# Substitutions in a nanobody against a Bacteroidota Hsp90 activator homologue

Target, an Activator of Hsp90 ATPase homologue 1/2-like C-terminal domain-containing protein: MEAVSFFPKLCTNTSAMTIEKTIEINTAPAKVWRVFTDPAVTKEMGGEYVSGWEPGSSFGWKGPDGNMYSNGVILELIPEQLLKHSLLEVQDPEILLSVITYQLIPHQDATLLAAKEELNYEVTEEQLRDAIEGWEIALRAVKDLAEKI

Starting binder, a 125-residue nanobody (VHH): QVQLQESGGGLVQAGGSLRLSCAASGHTKFIDTMGWFRQAPGKEREFVGAIEWRSGSTSYADSVKDRFTISRDNAKNTVYLEMNNLKPEDTAVYYCAALLLLRSGSSVIPSLEYWGQGTQVTVSS

The predicted pose of the binder on its target:
């Protein structure tokens, strides 16, 4: 019996990748929430979310050309606090790409917007870096818009 | 974030030509499409033309088809609008726009639209 072989230096790497990003937005949660829910606001970013805004309804982003750039289903919704939705492959909605969770946490006179994406597929290090950069860009766009409305 | 800077506007006589440039900086690796829009006094902003960044495929509004050409320089992250046989009704502020596609499955907002400040084109008769 080799006791050293039982210590876990050699783990099998079967992980679901998770991306977590938080940004502080210097306005109230109600205004941050409007960046998700109000087409008059989202049009300044060139699109809008299309949804029935209840658990089980569809949830997707429509770009300025009228094309859908994402597809999903709302899993959990607490107005001004929590939005959780699936992200499905646009051309094959049987394929789950990820689950995305947004939390709006009041912080003094501001809001912490915490975003989490649980990927349902493996990515390279480069793909992960690009995904993180894409999240940073998107969250900054949300912040900029929320703070000016 | 992407910043767009137009240049090349000015005054030109009817029948003349003008070339606009739009240089993109910042997070340019996410650019999917760049295009040109224009707004004449008292009118709504209207589409002029666009180019898909990877394919080079172009599209144009009917009013400028056959007179305007869009091209790109990927190395300089720059799009061009070559305007020929200009008419007084082409007088407008011309805006550059970029559509960014953030990678699928990686962002809260899969697409973002950015605009330049605009450059004035005036066509005298």
């Amino acid at each position: 019996m080799e006791a050293v072989s039982f210590f876990p230096k050699l783990c099998t790497n079967t992980s679901a990748m998770t991306i977590e990003k938080t940004i502080e937005i210097n306005t109230a949660p109600a205004k941050v929430w409007r960046v998700f829910t109000d087409p008059a606001v989202t049009k300044e970013m060139g699109g809008e979310y299309v949804s029935g805004w209840e658990p089980g309804s569809s949830f997707g982003w429509k770009g300025p050309d009228g094309n859908m750039y994402s597809n999903g289903v709302i899993l959990e919704l607490i107005p001004e606090q929590l939005l959780k939705h699936s992200l499905l492959e646009v051309q094959d909605p049987e394929i789950l790409l990820s689950v995305i969770t947004y939390q709006l946490i009041p912080h003094q006179d501001a809001t912490l917007l915490a975003a989490k994406e649980e990927l349902n597929y493996e990515v390279t290090e480069e793909q992960l870096r690009d995904a993180i950069e894409g999240w940073e860009i998107a969250l900054r766009a949300v912040k900029d818009l929320a703070e000016k409305i | 974030q992407v910043q767009l800077q137009e240049s090349g506007g000015g005054l030109v006589q009817a029948g003349g030509s003008l070339r606009l440039s739009c240089a993109a900086s910042g997070h340019t690796k996410f650019i999917d499409t760049m295009g040109w829009f224009r707004q004449a006094p008292g009118k709504e902003r209207e589409f002029v033309g666009a180019i898909e960044w990877r394919s080079g495929s172009t599209s144009y509004a009917d009013s400028v088809k056959d007179r305007f050409t869009i091209s790109r320089d990927n190395a300089k992250n720059t799009v061009y609008l070559e305007m020929n046989n200009l008419k007084p009704e082409d007088t407008a502020v011309y805006y550059c726009a970029a559509l960014l596609l953030l990678r699928s499955g990686s962002s809260v907002i899969p697409s973002l639209e950015y605009w330049g400040q605009g450059t004035q084109v005036t066509v005298s008769s």

In the starting model, the binder's CDR1 lay against a target helix carrying Asp130, Glu133 and Ile137. Its CDR3 reached into a largely hydrophobic site lined by the target's Met45, Trp61, Tyr69 and Trp135. Both chains are numbered sequentially, without an antibody numbering scheme.

All structures and effects described here came from computation, and none was measured experimentally. Each round altered the working design, meaning the best one up to that point.

## 1. F30M

The binder's Phe30, in CDR1, rested against Glu133 and Ile137 of the target helix. The F30M variant was predicted to bind more weakly than the starting design and was dropped. It could not be placed reliably, so its contacts were unknown. A flat, rigid ring may cover this helix surface better than flexible methionine.

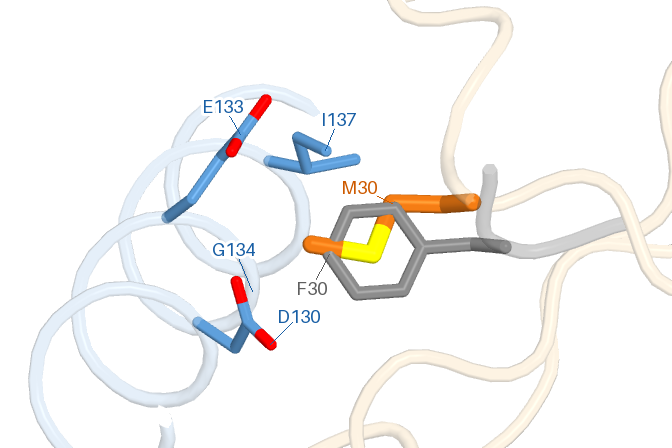
F30M near target Asp130, Glu133, Gly134 and Ile137, with the old side chain gray, the new one orange and target residues blue. Each close-up shows one of several predicted models, with close polar atoms joined by dashes; some don't hold up in repeat predictions, and the text doesn't count them.

## 2. K29R/S104R

The binder's Lys29 formed salt bridges with target Asp130 and Glu133, while Ser104 in CDR3 only grazed target Tyr121. Predicted binding went up with K29R/S104R, which became the working design. Arg29 kept the salt bridges, and Arg104 had no consistent partner at this stage. Added positive charge may have suited the acidic surroundings, but neither substitution was tested alone.

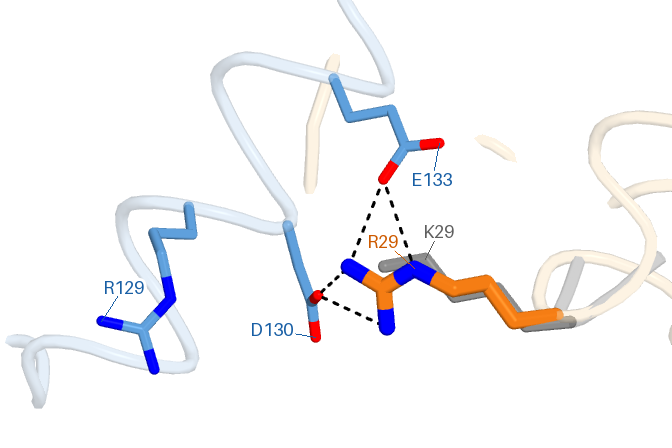
K29R beside target Arg129, Asp130 and Glu133.

## 3. S111Y

The binder's Ser111 hydrogen-bonded to target Trp61 and touched Tyr69. S111Y compromised predicted affinity and was discarded. The tyrosine met target Gly63, Pro64 and Tyr69 but lost the hydrogen bond. The binder's Leu99 and Leu101 also left Pro64 and Tyr69, and its Glu113 lost a backbone hydrogen bond to target Met45. The ring probably crowded out its neighbors.

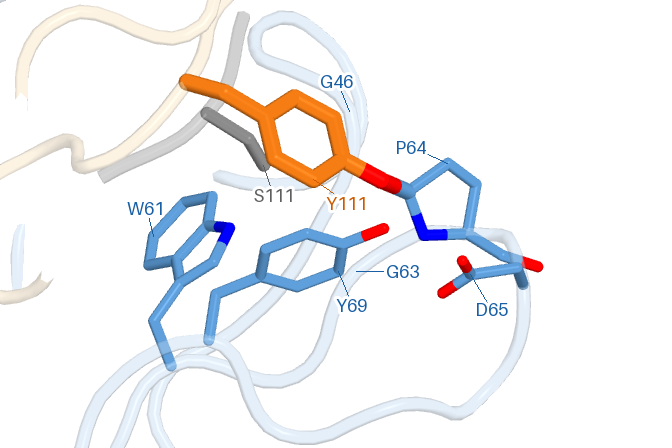
S111Y among target Trp61, Gly63, Pro64 and Tyr69.

## 4. L112Y

The binder's Leu112 sat against target Met45 and Ala141. With L112Y, the modelled complex seemed far more loosely bound, and leucine stayed. No dependable pose emerged. A long aromatic side chain may have been too large for the space between these target helices.

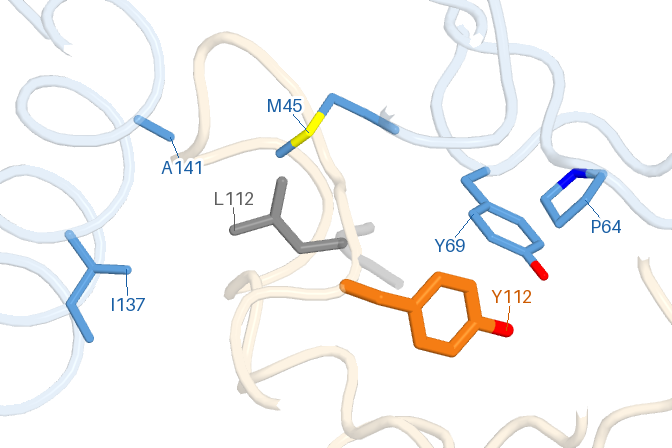
L112Y near target Met45, Ile137 and Ala141.

## 5. G105D/S106T

The binder's Gly105 and Ser106 lightly brushed target Glu117 and Trp135, respectively. With G105D/S106T in place, the target was predicted to be engaged less well than by the working design, so neither was kept. Asp105 scarcely reached target Leu97, Thr106 leaned on Leu97 and Tyr121, and binder Val108 lost target Phe36. Either substitution could have disturbed the loop.

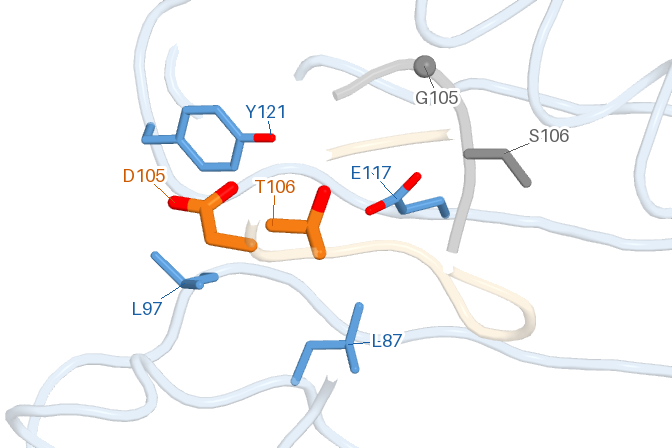
G105D/S106T near target Leu87, Leu97, Glu117 and Tyr121, with the old binder laid onto the new pose.

## 6. L112I

The binder's Leu112, still touching target Met45 and Ala141, became isoleucine. The L112I variant was computed to bind more tightly and became the working design. Ile112 retained only Met45, and binder Val108 lost target Phe36, so the contacts did not explain the gain. Alongside round 4, the result suggested that a compact aliphatic residue suited this position.

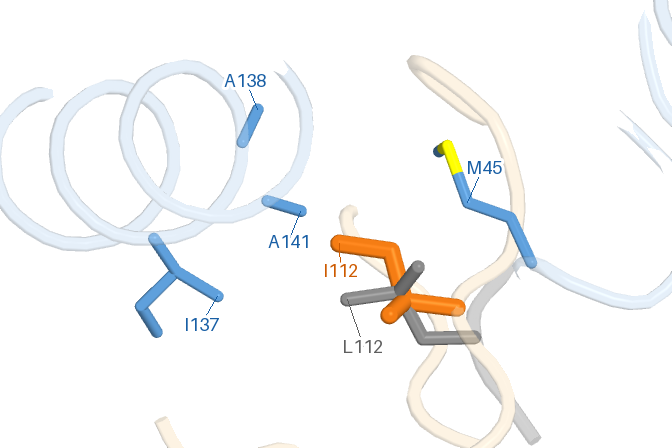
L112I among target Met45, Ile137, Ala138 and Ala141.

## 7. G105D

The binder's Gly105 now made only glancing contact with target Glu89. For G105D alone, predicted binding was down, and glycine was retained. Asp105 lay against target Leu97, while binder Arg103 gained a salt bridge to target Glu117 and contact with Ala131. Those gains were perhaps outweighed by placing a charge beside leucine, or by losing glycine's backbone freedom.

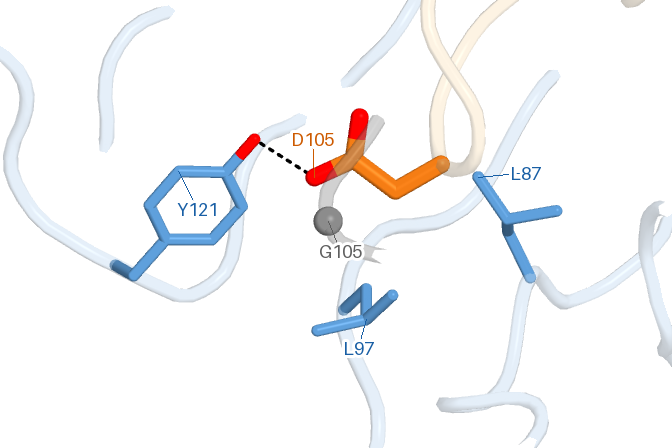
G105D near target Leu87, Leu97 and Tyr121, with the old binder laid onto the new pose.

## 8. Y114H

The binder's Tyr114, at the end of CDR3, had only marginal contact with target Ile137. Y114H severely compromised predicted affinity and was rejected. The variant had no trustworthy pose, and so slight a contact hardly explained the loss. Tyrosine may have supported the loop's own shape.

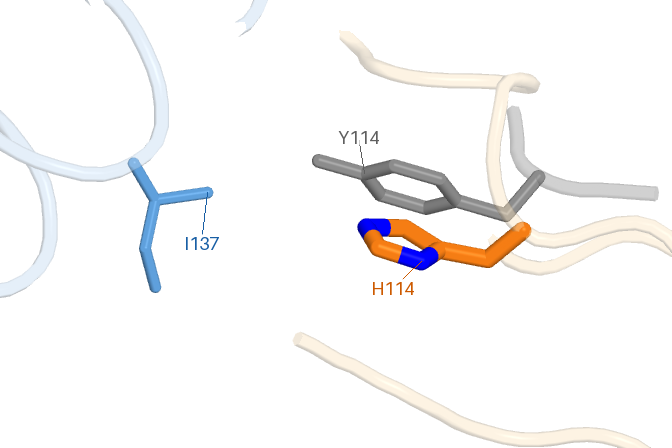
Y114H beside target Ile137.

## 9. E113V

The binder's Glu113 touched target Met45 and Gly46, and its backbone hydrogen-bonded to that of Met45. With E113V, the modelled complex seemed about as tightly bound, and the working design stood. Val113 contacted target Glu44 and Met45 without the hydrogen bond. The binder's Gln1 and His27 lost target Arg140 and Glu133, respectively. The glutamate's charge was apparently dispensable.

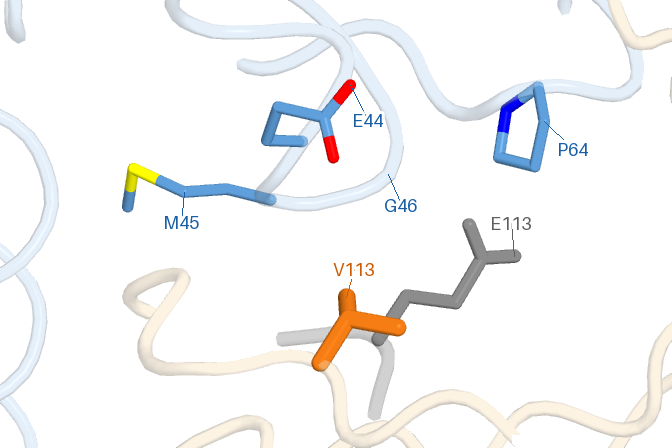
E113V near target Glu44, Met45, Gly46 and Pro64.

## 10. S106Y

The binder's Ser106 now hydrogen-bonded to target Glu89 through both backbone and side chain. With S106Y, predicted engagement was worse than for the working design, and serine stayed. The pose shifted, leaving tyrosine only skimming target Leu87, Ile100, Glu117, Ala131 and Trp135. Binder Val108 gained target Phe36 and Val142, and Ile109 gained a backbone hydrogen bond to target Tyr49. These probably failed to compensate for the lost Glu89 anchor.

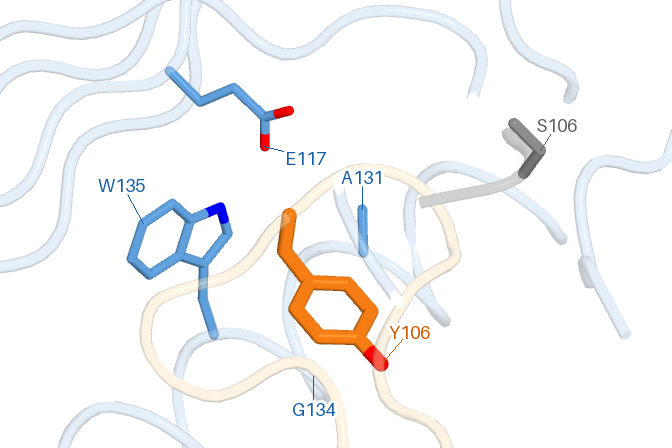
S106Y near target Glu117, Ala131, Gly134 and Trp135, with the old binder laid onto the new pose.

## 11. P110M

The binder's Pro110 nestled against target Met45 and Trp61. The P110M variant was expected to bind more tightly and was carried forward. Met110 kept those partners and reached target Ala138. The backbones of binder Val108 and Ile109 gained hydrogen bonds to target Ser70 and Tyr49, respectively, while binder Ser111 moved its packing from Tyr69 to Trp61. Methionine probably filled the hydrophobic site better, and removing proline may have let the loop settle.

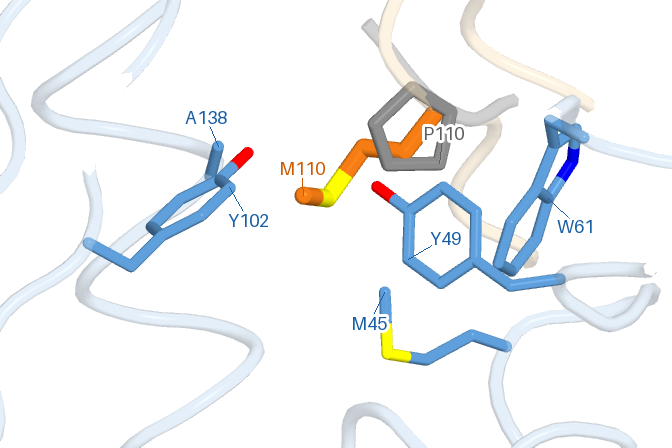
P110M among target Met45, Tyr49, Trp61, Tyr102 and Ala138.

## 12. S107G/I109E

The binder's Ser107 touched target Ser70 and Leu87 and hydrogen-bonded to the Leu88 backbone. Its Ile109 lay against target Ile100 and Trp135, with a backbone hydrogen bond to Tyr49. Predicted binding was essentially flat for S107G/I109E, which was not adopted.

Gly107 made only faint contacts. Glu109 kept Tyr49 and Ile100 and added hydrogen bonds to target His85 and Tyr102. Nearby contacts rearranged, and the binder's Met110 and Glu113 lost packing and hydrogen bonding, respectively, with target Met45. Gains and losses may have cancelled.

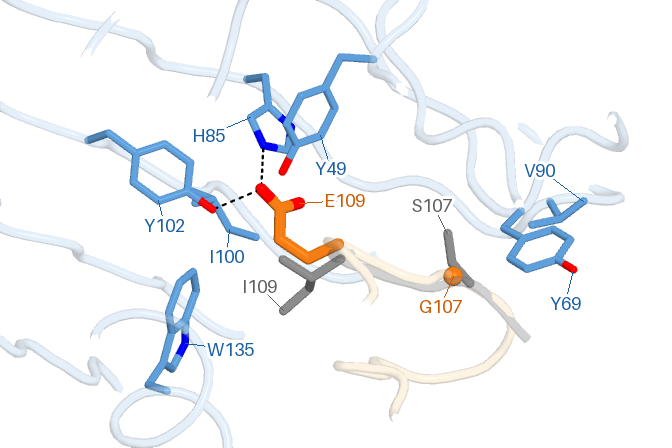
S107G/I109E near target Tyr49, His85, Ile100, Tyr102 and Trp135.

## 13. R104Y/S111Y

By now the binder's Arg104 formed a salt bridge with target Glu117 and touched Leu87 and Ala131. Its Ser111 hydrogen-bonded to and rested on target Trp61. R104Y/S111Y badly compromised predicted affinity and was discarded.

Tyr104 lay against target Leu119 and Tyr121, without the salt bridge. Tyr111 made broad contact but lost the hydrogen bond, and binder Leu99 and Leu101 again left their partners. Both substitutions plausibly contributed, though only S111Y had been tested alone.

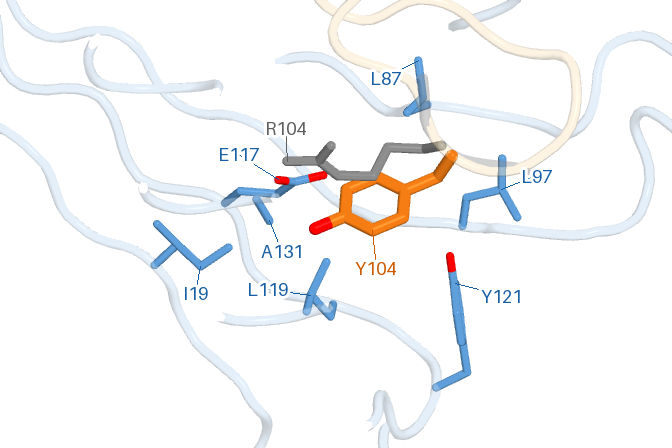
R104Y near target Leu87, Glu117, Leu119, Tyr121 and Ala131.

## 14. R104Y/S107T

The binder's Arg104 was paired with target Glu117, and its Ser107 hydrogen-bonded to the target's Leu88 backbone. With R104Y/S107T, the modelled complex seemed much more loosely bound, and the working design remained.

Tyr104 contacted target Leu119, Tyr121 and Val123 and hydrogen-bonded to the Tyr121 backbone. Thr107 touched target Ser70, Leu87 and Leu97. Both original polar links vanished, along with hydrogen bonds from binder Ser106 and Ile109. That disruption likely mattered, but could not be assigned to either substitution.

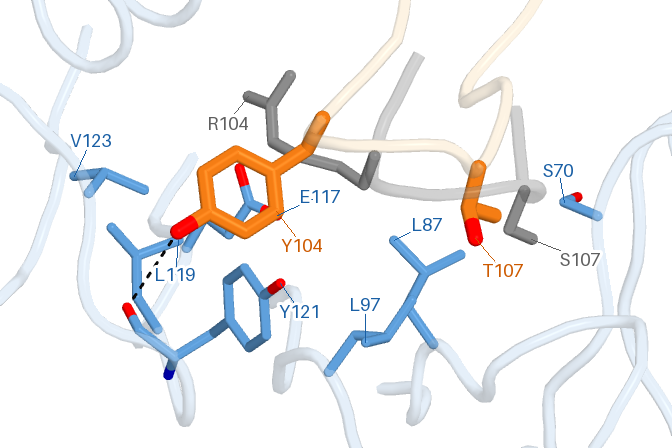
R104Y/S107T near target Ser70, Leu87, Glu117, Leu119 and Tyr121.

## 15. S107Y

The binder's Ser107 sat by target Ser70 and Leu87, bonded to the Leu88 backbone. With S107Y in place, predicted engagement was far worse than for the working design, so serine was kept. Tyrosine instead met target Glu89, Val90 and Leu97, hydrogen-bonding to Glu89 and the Val90 backbone. Despite some new packing elsewhere, binder Leu99, Leu101 and Arg104 lost packing against target Pro64, Tyr69 and Glu117, respectively. The bulky ring probably pushed the loop out of place.

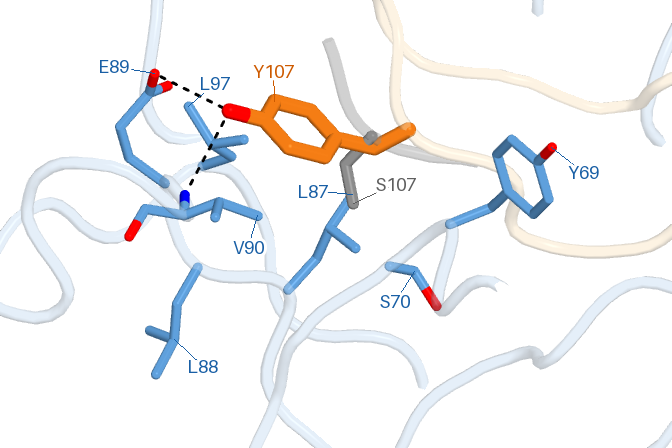
S107Y among target Ser70, Leu87, Leu88, Glu89, Val90 and Leu97.

## The final design

The best design carried K29R/S104R/P110M/L112I. Its modelled interface was confident, and its predicted binding was far better than at the start.

Final sequence: QVQLQESGGGLVQAGGSLRLSCAASGHTRFIDTMGWFRQAPGKEREFVGAIEWRSGSTSYADSVKDRFTISRDNAKNTVYLEMNNLKPEDTAVYYCAALLLLRRGSSVIMSIEYWGQGTQVTVSS

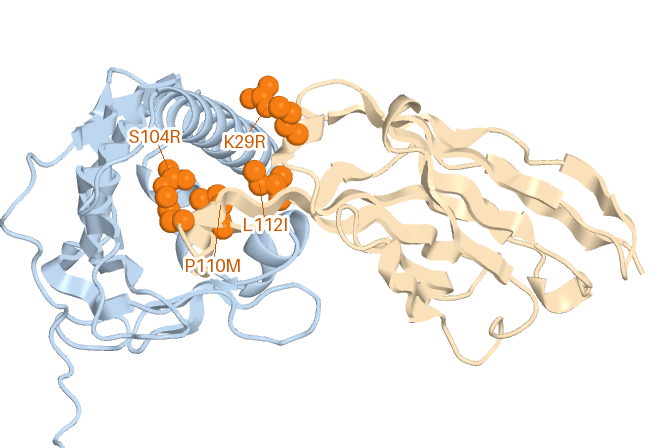
The final complex, with the target pale blue, the binder pale orange and side chains that differ from the start as orange spheres.

## What the target wants

The predictions favored an interface carried mainly by CDR3. At its hydrophobic core, binder Met110 lay against target Met45, Trp61 and Ala138, and Ile112 ended up against Ile137, Ala138 and Ala141. The binder's backbone at 108 and 109 hydrogen-bonded to target Tyr69, Ser70 and Tyr49.

Around that core, the models favored small polar residues: binder Ser106 at target Glu89, Ser107 at the Leu88 backbone and Ser111 at Trp61. Binder arginines at 29 and 104, introduced together, faced target Asp130 and Glu133, and Glu117, respectively. Keeping the binder's Phe30, Gly105 and Tyr114 was also favored, whereas position 113 tolerated valine and 109 tolerated glutamate when paired with Gly107.

The predictions argued most consistently against new tyrosines in CDR3. Each of those tried alone, at 106, 107, 111 and 112, lowered computed binding, even where the ring found new contacts.